Antibody mutations at the interface with a Deinococcus DUF1877 protein

The target was a DUF1877 family protein from Deinococcus. Its site consisted mostly of loops, with contributions from helices and strands.

Target sequence: MSALVFAICEARIGESWYEVASFEHGSGRHLLALLDEGMLSGRGWPPESGAGARAGQQDTQAFGATFITAPELAALAHADDDPVTLRAWQAFARVYEDAGAAVRVVIWFL

Starting antibody Fv: VH: QVQLQQSGPELVRPGASVKMSCKASGYTFTKFDMHWVKQRPGQALEWIGMIATGDGEATLNQKFRGKATLNVDKSSNTAYMQLSSLTSEDSAVYYCARLLVSRSYWGQGTTLTVSS VL: DIQMTQSPASLSASVGETVTITCRASENVNKDLTWYQQKQGKSPQLLVYNAKNLAEGVPSRFSGSGSGTQFSLKINSLQPEDFGGYFCQHRFNHPWTFGGGTKLEVK

The two are predicted to dock like this:
């Protein structure tokens, strides 16, 4: 069984969060398990978000909403026994971090 | 076994600050969010905020910005909350808690009394 | 902020009775609703997560229901250990907020 994964990478510019990418993951079950094991699941929707995450927040069938920081993403990728996808997300996030922006990934499932 | 041991009761005067602690034990838990909750008698519980213990990043309820400051000492597995500019409205029991989706672990509470 | 309105604030019942406690959210919270029990002088304990799922060790006489803005906790065949405080909490977005609580007392 696989759940559909939605993952929006956001960067903070000033006081606001903006969507900078939509990430893909091939296995919702695998990602859910990693989030649970890393104790990163279940944070709910973040206080502010860009348009993509706001649209997800309006979906009444969405479940498992959480958000993780770039350091937390790095820790998940390190713990992942099939890490290529999360390492790609991490590499993308590093570009924005190197430019001085805070980065997070908002994740939810259908 | 996870345990959260909170610091003892505090009696303080208005205008002072207080710092209370929450020590996690059982094994190393730098990957868990720590939540803080205020409970006044006869009132709803209030979520103060949370801190990601691995990187020290806090998310506060806007109501407590300027009032509460959350910190972590990773080497001692201890979370801290400081409350500033105390008034009688700050008199409450304060809990630290790990609030997972299907489980919760709560400290025993720290009673704060603010009196003149 | 999403407001949680819990009712009744206080409820008297006898052992063996069935009671229902309700929570209403001012905005949709999907199924992200948690129920806690709190005995006097003790820390809260999680009973129900995601509106319907019993936490480990919680007796089957407890049941949760609802989604969106309307939620209920039902306790069938009350036992002496069930008297105490009950709270709902949403975890949909921040800040997380709690209902005002229900004090369940023996009649």
């Amino acid at each position: 069984m696989s759940a559909l994964v939605f993952a929006i990478c956001e960067a903070r510019i000033g006081e606001s969060w903006y969507e900078v990418a939509s990430f893909e993951h091939g296995s919702g079950r695998h990602l859910l398990a990693l989030l649970d094991e890393g104790m990163l699941s279940g944070r709910g929707w973040p206080p502010e978000s860009g348009a993509g995450a706001r649209a997800g927040q309006q979906d009444t069938q969405a479940f498992g909403a959480t958000f993780i920081t770039a350091p937390e993403l790095a820790a998940l990728a390190h713990a992942d026994d099939d890490p290529v996808t999360l390492r790609a997300w991490q590499a993308f996030a590093r570009v924005y971090e190197d430019a001085g922006a805070a980065v997070r990934v908002v994740i939810w499932f259908l | 076994q996870v345990q959260l041991q909170q610091s003892g009761p505090e009696l303080v005067r208005p205008g002072a600050s207080v710092k209370m602690s929450c020590k996690a034990s059982g094994y190393t838990f730098t990957k868990f969010d720590m939540h803080w909750v205020k409970q006044r008698p006869g009132q709803a519980l209030e979520w103060i905020g949370m801190i990601a213990t691995g990187d020290g990043e806090a998310t506060l309820n806007q109501k407590f910005r300027g009032k509460a400051t959350l910190n972590v000492d990773k080497s001692s597995n201890t979370a801290y909350m400081q409350l500033s500019s105390l008034t009688s409205e700050d008199s409450a029991v304060y809990y630290c808690a790990r609030l997972l989706v299907s489980r919760s672990y709560w400290g025993q509470g720290t009673t704060l009394t603010v009196s003149s | 902020d999403i407001q949680m309105t819990q009712s009744p604030a206080s409820l008297s019942a006898s052992v063996g009775e069935t009671v229902t406690i309700t929570c209403r959210a001012s905005e949709n919270v999907n199924k992200d609703l948690t129920w806690y029990q709190q005995k006097q002088g003790k820390s809260p304990q999680l009973l129900v997560y995601n509106a319907k799922n019993l936490a480990e060790g919680v007796p089957s006489r407890f049941s949760g229901s609802g989604s969106g803005t309307q939620f209920s906790l039902k306790i069938n065949s009350l036992q002496p250990e069930d008297f105490g405080g009950y709270f709902c909490q949403h975890r949909f977005n921040h800040p997380w907020t709690f209902g005002g609580g229900t004090k369940l007392e023996v009649k």

HC and LC denote the antibody's heavy and light chains, each numbered sequentially. All structures and outcomes here reflect a computational model's assessment of the interface, and none was measured. Each variant was built on and compared with the best design so far, called the reference.

1. HC Phe32 to Leu sharply decreased predicted affinity. In CDR-H1, the phenyl ring had rested against target Met39, and with leucine the antibody could not be placed reliably. A broad aromatic face probably suited the methionine better than a smaller, branched side chain.

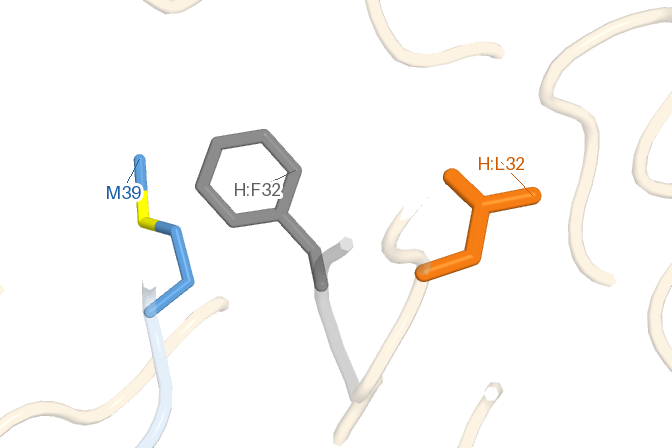
HC Phe32 to Leu beside target Met39, with the old side chain gray, the new one orange and the target blue. Dashes in these pictures mark polar contacts in a single prediction; the text counts only contacts that most of the models share.

2. HC Lys31 to Ser, HC Ala52 to Thr and LC Asn30 to Phe together ranked far lower, leaving the binding mode uncertain. The two HC residues had only grazed the target, whereas Asn30 in CDR-L1 had hydrogen-bonded to the backbone of target Asp59 and lain against Thr60. Phenylalanine cannot make that bond, a plausible cause that this combination did not isolate.

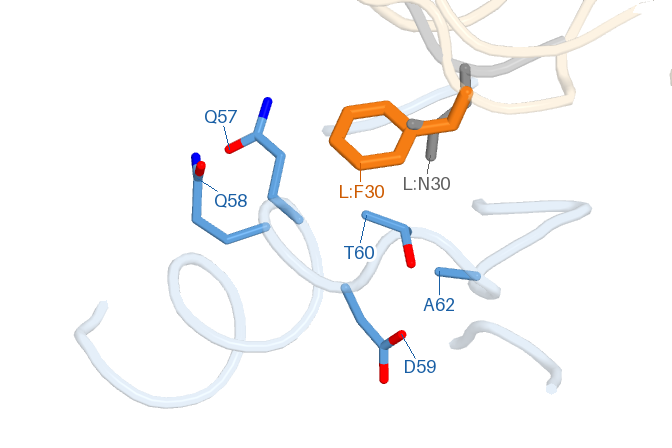
LC Asn30 to Phe with target Asp59, Thr60 and Ala62.

3. With HC Lys31 to Ser and HC Asp55 to Leu, predicted binding was essentially unchanged. Serine brushed target Gly38 and Met39 as lysine had. In CDR-H2, Asp55 had hydrogen-bonded to target Thr69 while sitting near the like-charged Glu72; leucine instead leaned on Thr69, Pro71 and Glu72. Added packing and reduced repulsion may have offset the lost bond. Neither mutation was kept.

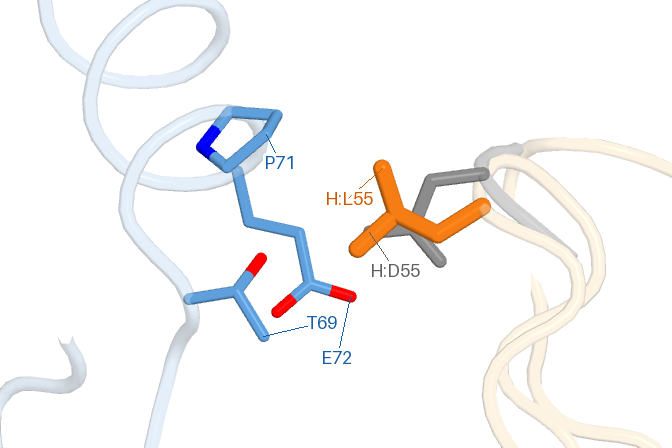
HC Asp55 to Leu near target Thr69, Pro71 and Glu72.

4. LC Asn30 to Lys with LC Phe92 to Gln made the modelled interaction much weaker. Phe92 in CDR-L3 had lain against target Trp45 and Gln57, with a main-chain hydrogen bond to Trp45. No dependable complex emerged, so the loss of this ring could not be separated from that of the Asn30 amide.

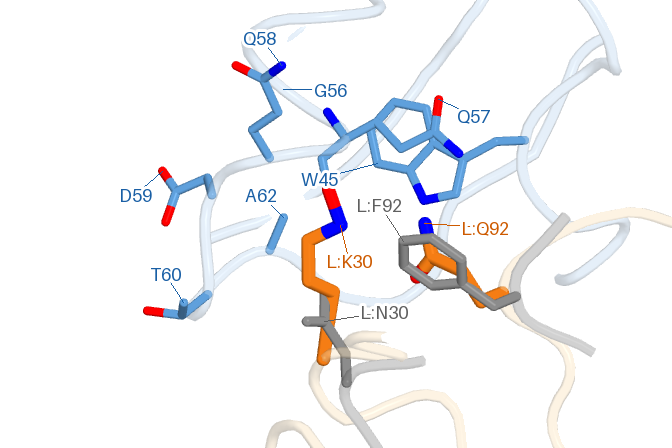
LC Asn30 to Lys and LC Phe92 to Gln with target Trp45, Gln57 and Asp59.

5. The predicted effect of HC Asp33 to Tyr was strongly negative. This CDR-H1 aspartate had formed a salt bridge with target Arg43, and the variant had no trustworthy placement. In this setting, the bridge apparently outweighed any repulsion from nearby target Glu72.

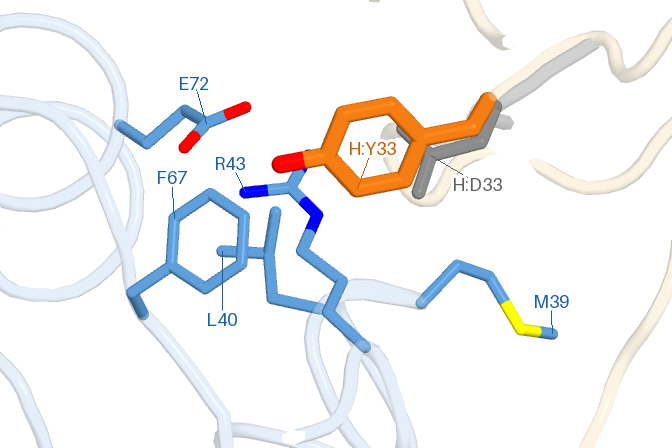
HC Asp33 to Tyr, overlaid on the reference pose, with target Arg43, Phe67 and Glu72.

6. HC Asp33 to Trp, HC Met50 to Asp and LC Phe92 to Thr ranked about level with the reference and were not kept. Trp33 lay against target Arg43 in place of the salt bridge, Asp50 lost methionine's contacts with target Arg43 and Phe67, and Thr92 kept the main-chain bond to target Trp45 while trading packing for further hydrogen bonding. The antibody also shifted, bringing HC Val101 against target Ser41 and letting HC Ser102 and LC Asn28 hydrogen-bond to target Asp36 and the Gln57 backbone, respectively. Those gains may have compensated for the losses.

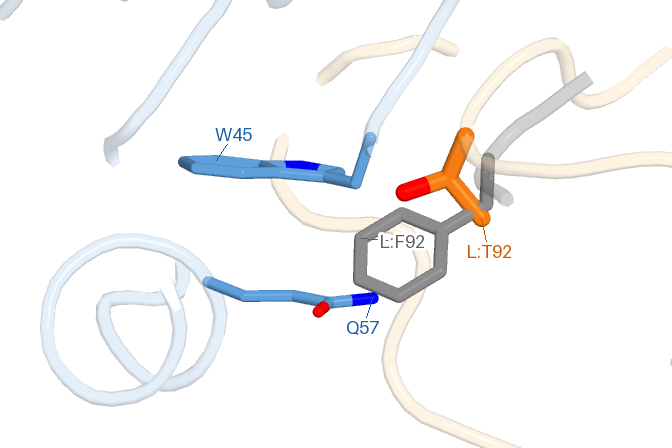
LC Phe92 to Thr beside target Trp45 and Gln57.

7. HC Asp33 to Ser plus LC Phe92 to Lys greatly reduced predicted binding. The pair removed the salt bridge to target Arg43 and the ring against Trp45 and Gln57, and the complex became uncertain. Either loss could have been responsible.

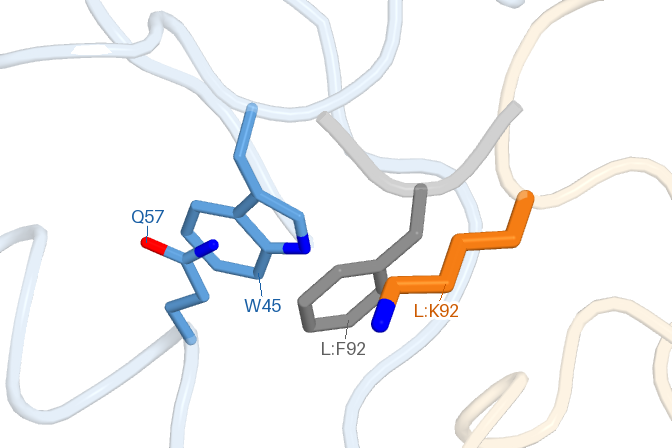
LC Phe92 to Lys beside target Trp45 and Gln57.

8. HC Phe32 to Trp ranked lower. Where phenylalanine had met target Met39, tryptophan gave no convincing arrangement. Aromatic character alone seemed insufficient, perhaps because the larger ring fitted less easily, although the penalty was smaller than with leucine.

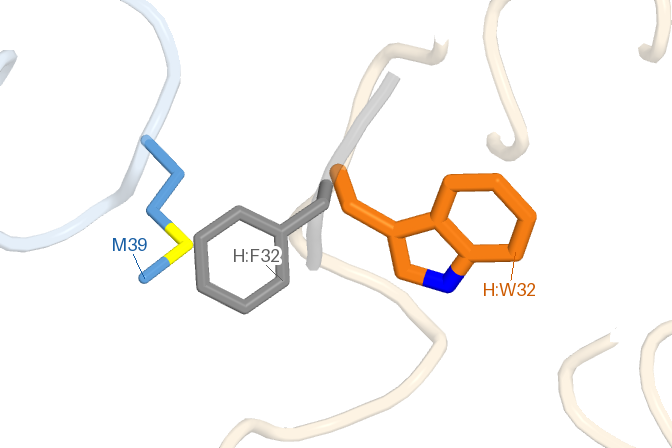
HC Phe32 to Trp next to target Met39.

9. HC Thr59 to Phe increased predicted affinity and became the reference. This CDR-H2 threonine had touched target Pro47, while phenylalanine reached target Phe67, suggesting a benefit from pairing aromatic rings. Elsewhere, LC His94 gained a main-chain hydrogen bond with target Trp45, and LC Asn30 lost its bond to target Asp59.

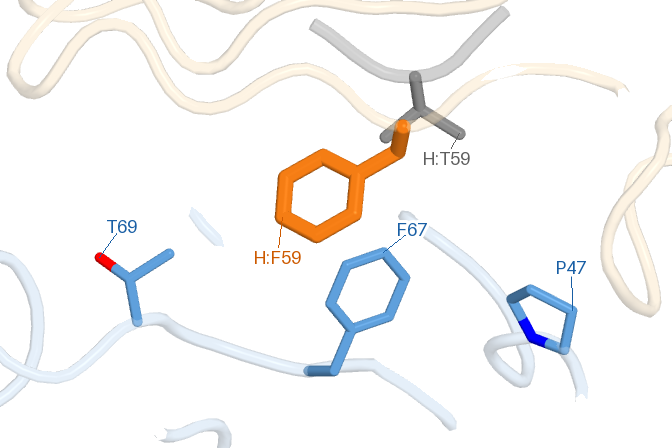
HC Thr59 to Phe with target Pro47, Phe67 and Thr69.

10. HC Phe32 to Trp, HC Glu57 to Gln and LC His94 to Tyr left predicted binding about the same, so the reference stayed. Trp32 lost the contact with target Met39, and Gln57 lost a marginal one with target Thr69. In CDR-L3, Tyr94 retained histidine's packing against target Pro47 and Phe67 but not its hydrogen bonds to the Arg43 and Trp45 backbones. The contacts did not explain why Trp32 was tolerated this time.

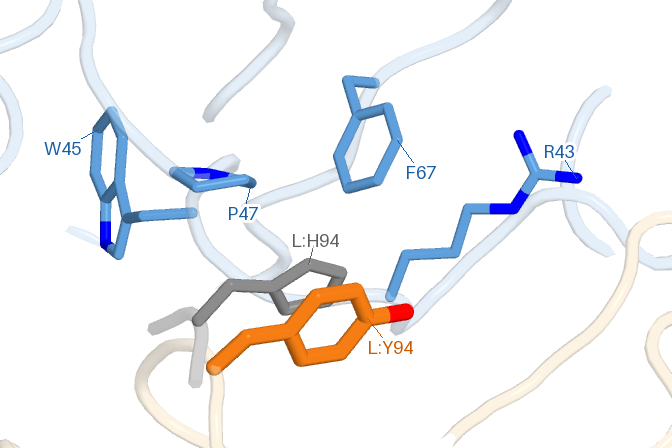
LC His94 to Tyr among target Arg43, Trp45, Pro47 and Phe67.

11. After LC Asn30 to Ile, predicted affinity decreased steeply. In this reference, the asparagine hydrogen-bonded to the backbone of target Ala62. Isoleucine is similar in size but nonpolar, so the lack of a reliable complex pointed to a need for the amide.

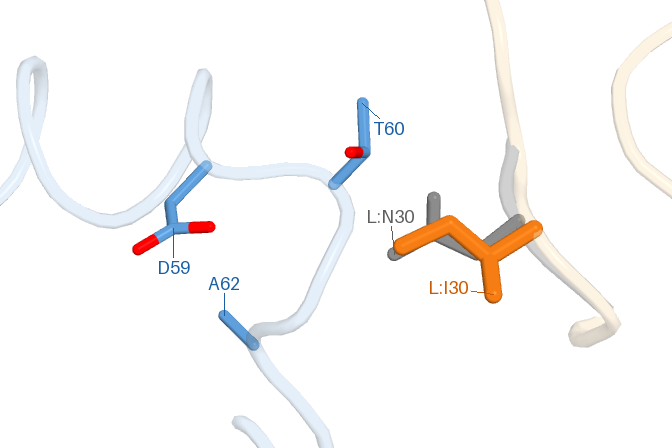
LC Asn30 to Ile near target Asp59, Thr60 and Ala62.

12. LC Asn30 to Tyr ranked far lower, with no well-defined binding mode. Tyrosine can hydrogen-bond, but its hydroxyl sits beyond a bulky ring and probably could not reproduce asparagine's short reach to the target Ala62 backbone.

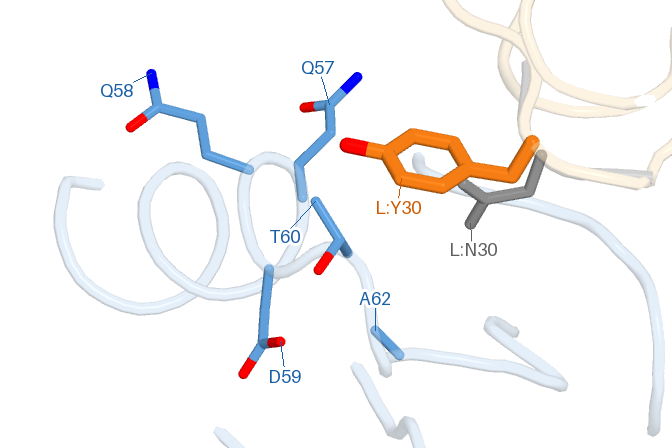
LC Asn30 to Tyr near target Gln57, Asp59 and Ala62.

13. HC Ala52 to Leu improved predicted binding and was carried forward. Alanine in CDR-H2 had skimmed target Arg43 and Glu72, and leucine added only a light touch on Thr69. Meanwhile, HC Asp55 lost its hydrogen bond to target Thr69 and its unfavorable proximity to Glu72. Better space filling or less repulsion may have helped, but the contacts gave no clear answer.

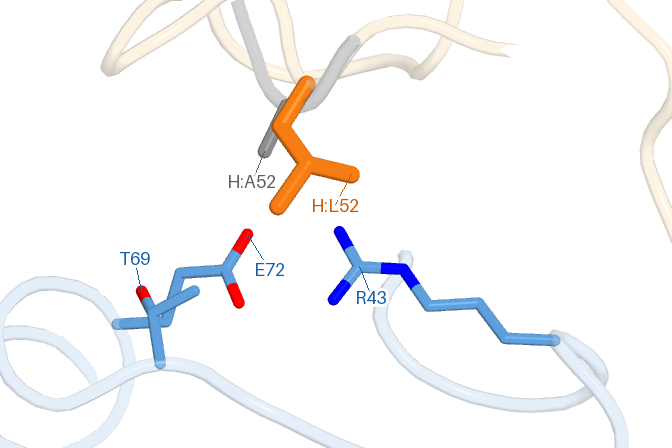
HC Ala52 to Leu with target Arg43, Thr69 and Glu72.

14. With HC Leu52 to Phe, HC Asp55 to Leu and LC His94 to Tyr, the modelled interaction got much weaker. Phe52 reached target Phe67, Leu55 lay against target Thr69, and Tyr94 extended histidine's packing to target Arg43, Trp45 and Pro46. However, HC Phe59 lost target Phe67 and HC Met50 lost target Arg43. The new ring at HC 52 may have displaced a more useful contact, though it was never tested alone.

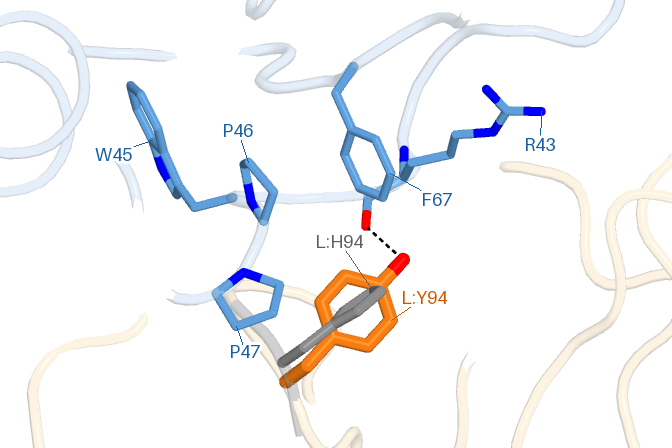
LC His94 to Tyr with target Arg43, Trp45, Pro46, Pro47 and Phe67.

15. HC Arg98 to Ala, HC Leu100 to Ile and HC Ser102 to Arg had a positive predicted effect, and all entered the reference. None of these CDR-H3 positions had consistently touched the target in the previous reference. Now Ile100 met target Met39 and Arg102 formed a salt bridge with target Asp36, while Ala98 stayed out of contact and HC Met50 lost target Arg43. The new charge pair was a reasonable explanation, but the gain belonged to the set.

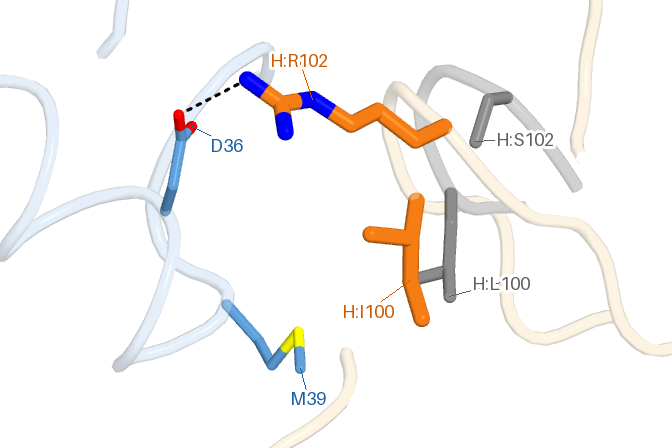
HC Leu100 to Ile and HC Ser102 to Arg with target Asp36 and Met39.

16. HC Phe29 to Ile with LC His94 to Tyr ranked higher, and both were kept. HC position 29 made no lasting target contact before or after. His94 by now lay only against target Pro47, whereas tyrosine covered Arg43, Trp45, Pro46, Pro47 and Phe67 and hydrogen-bonded to the Arg43 backbone. HC Lys31 also replaced HC Ile100 against target Met39. Tyrosine's larger ring plausibly suited the proline and aromatic patch, but variants 10 and 14 suggested that any benefit depended on the other residues present.

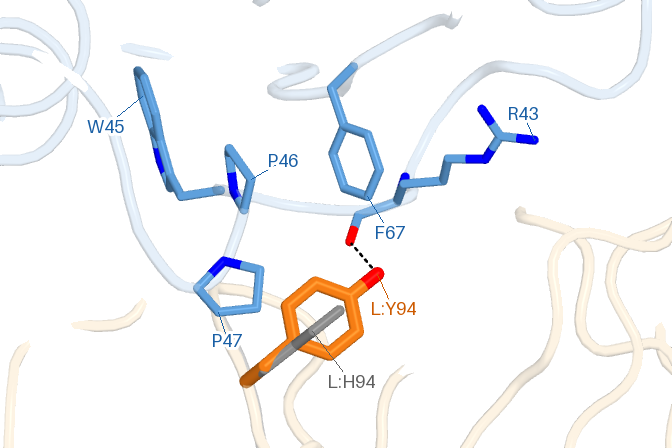
LC His94 to Tyr alongside target Arg43, Trp45, Pro46, Pro47 and Phe67.

17. HC Leu52 to Asp, LC Asn30 to Arg and LC Trp96 to Glu reduced predicted binding severely. Leu52 had grazed target Arg43 and Thr69, Asn30 had bonded to the target backbone at Asp59 and Ala62, and Trp96 had rested on target Arg43. Burying new charges there may have been costly, but no credible complex was available to show which mattered.

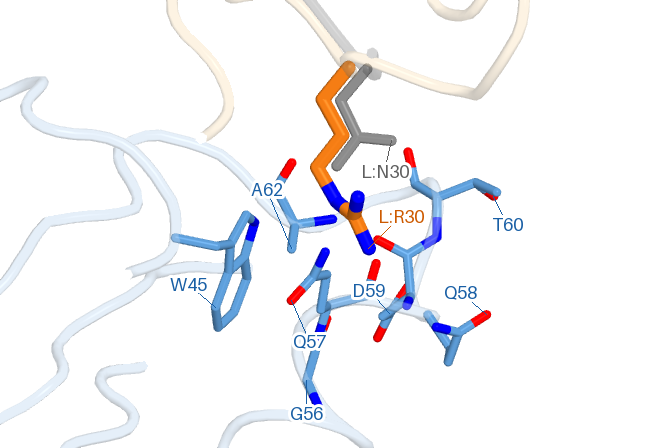
LC Asn30 to Arg, overlaid on the reference pose, with target Asp59, Thr60 and Ala62.

The best design was variant 16, which ranked far higher than the start. It carried HC Phe29 to Ile, Ala52 to Leu, Thr59 to Phe, Arg98 to Ala, Leu100 to Ile and Ser102 to Arg, plus LC His94 to Tyr, and its interface was predicted with confidence.

Final sequence: VH: QVQLQQSGPELVRPGASVKMSCKASGYTITKFDMHWVKQRPGQALEWIGMILTGDGEAFLNQKFRGKATLNVDKSSNTAYMQLSSLTSEDSAVYYCAALIVRRSYWGQGTTLTVSS VL: DIQMTQSPASLSASVGETVTITCRASENVNKDLTWYQQKQGKSPQLLVYNAKNLAEGVPSRFSGSGSGTQFSLKINSLQPEDFGGYFCQHRFNYPWTFGGGTKLEVK

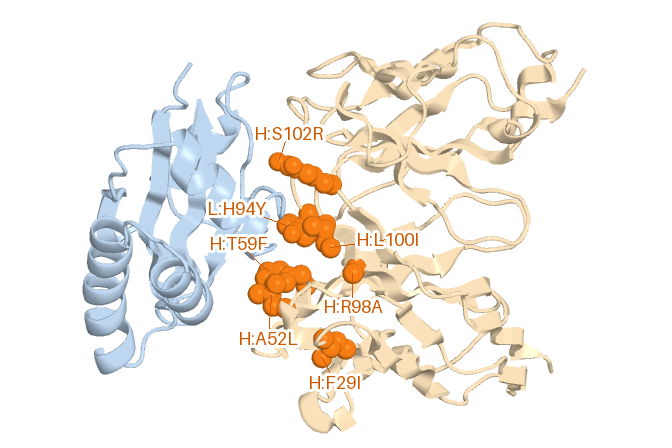
The final complex, with the target pale blue, the antibody pale orange and side chains that differ from the start as orange spheres.

Overall, the predictions favored aromatic side chains over much of this site: HC Phe32 on target Met39, HC Phe59 and LC Tyr94 on target Pro47 and Phe67, LC Phe92 on target Trp45 and Gln57, and LC Trp96 on target Arg43. They also favored designs with complementary charges, pairing HC Asp33 with target Arg43 and HC Arg102 with target Asp36. A short amide at LC 30 suited the target backbone around Asp59 and Ala62, leucine was preferred at HC 52, and HC Val101 covered target Ser41 and Gly42.

The predictions argued most consistently against replacing LC Asn30, since every variant that did so ranked far lower. They also discouraged leucine or tryptophan as lone changes at HC 32, and combinations that pulled HC Phe59 off target Phe67. Giving up HC Asp33 or LC Phe92 was tolerated only when the antibody shifted and found other contacts.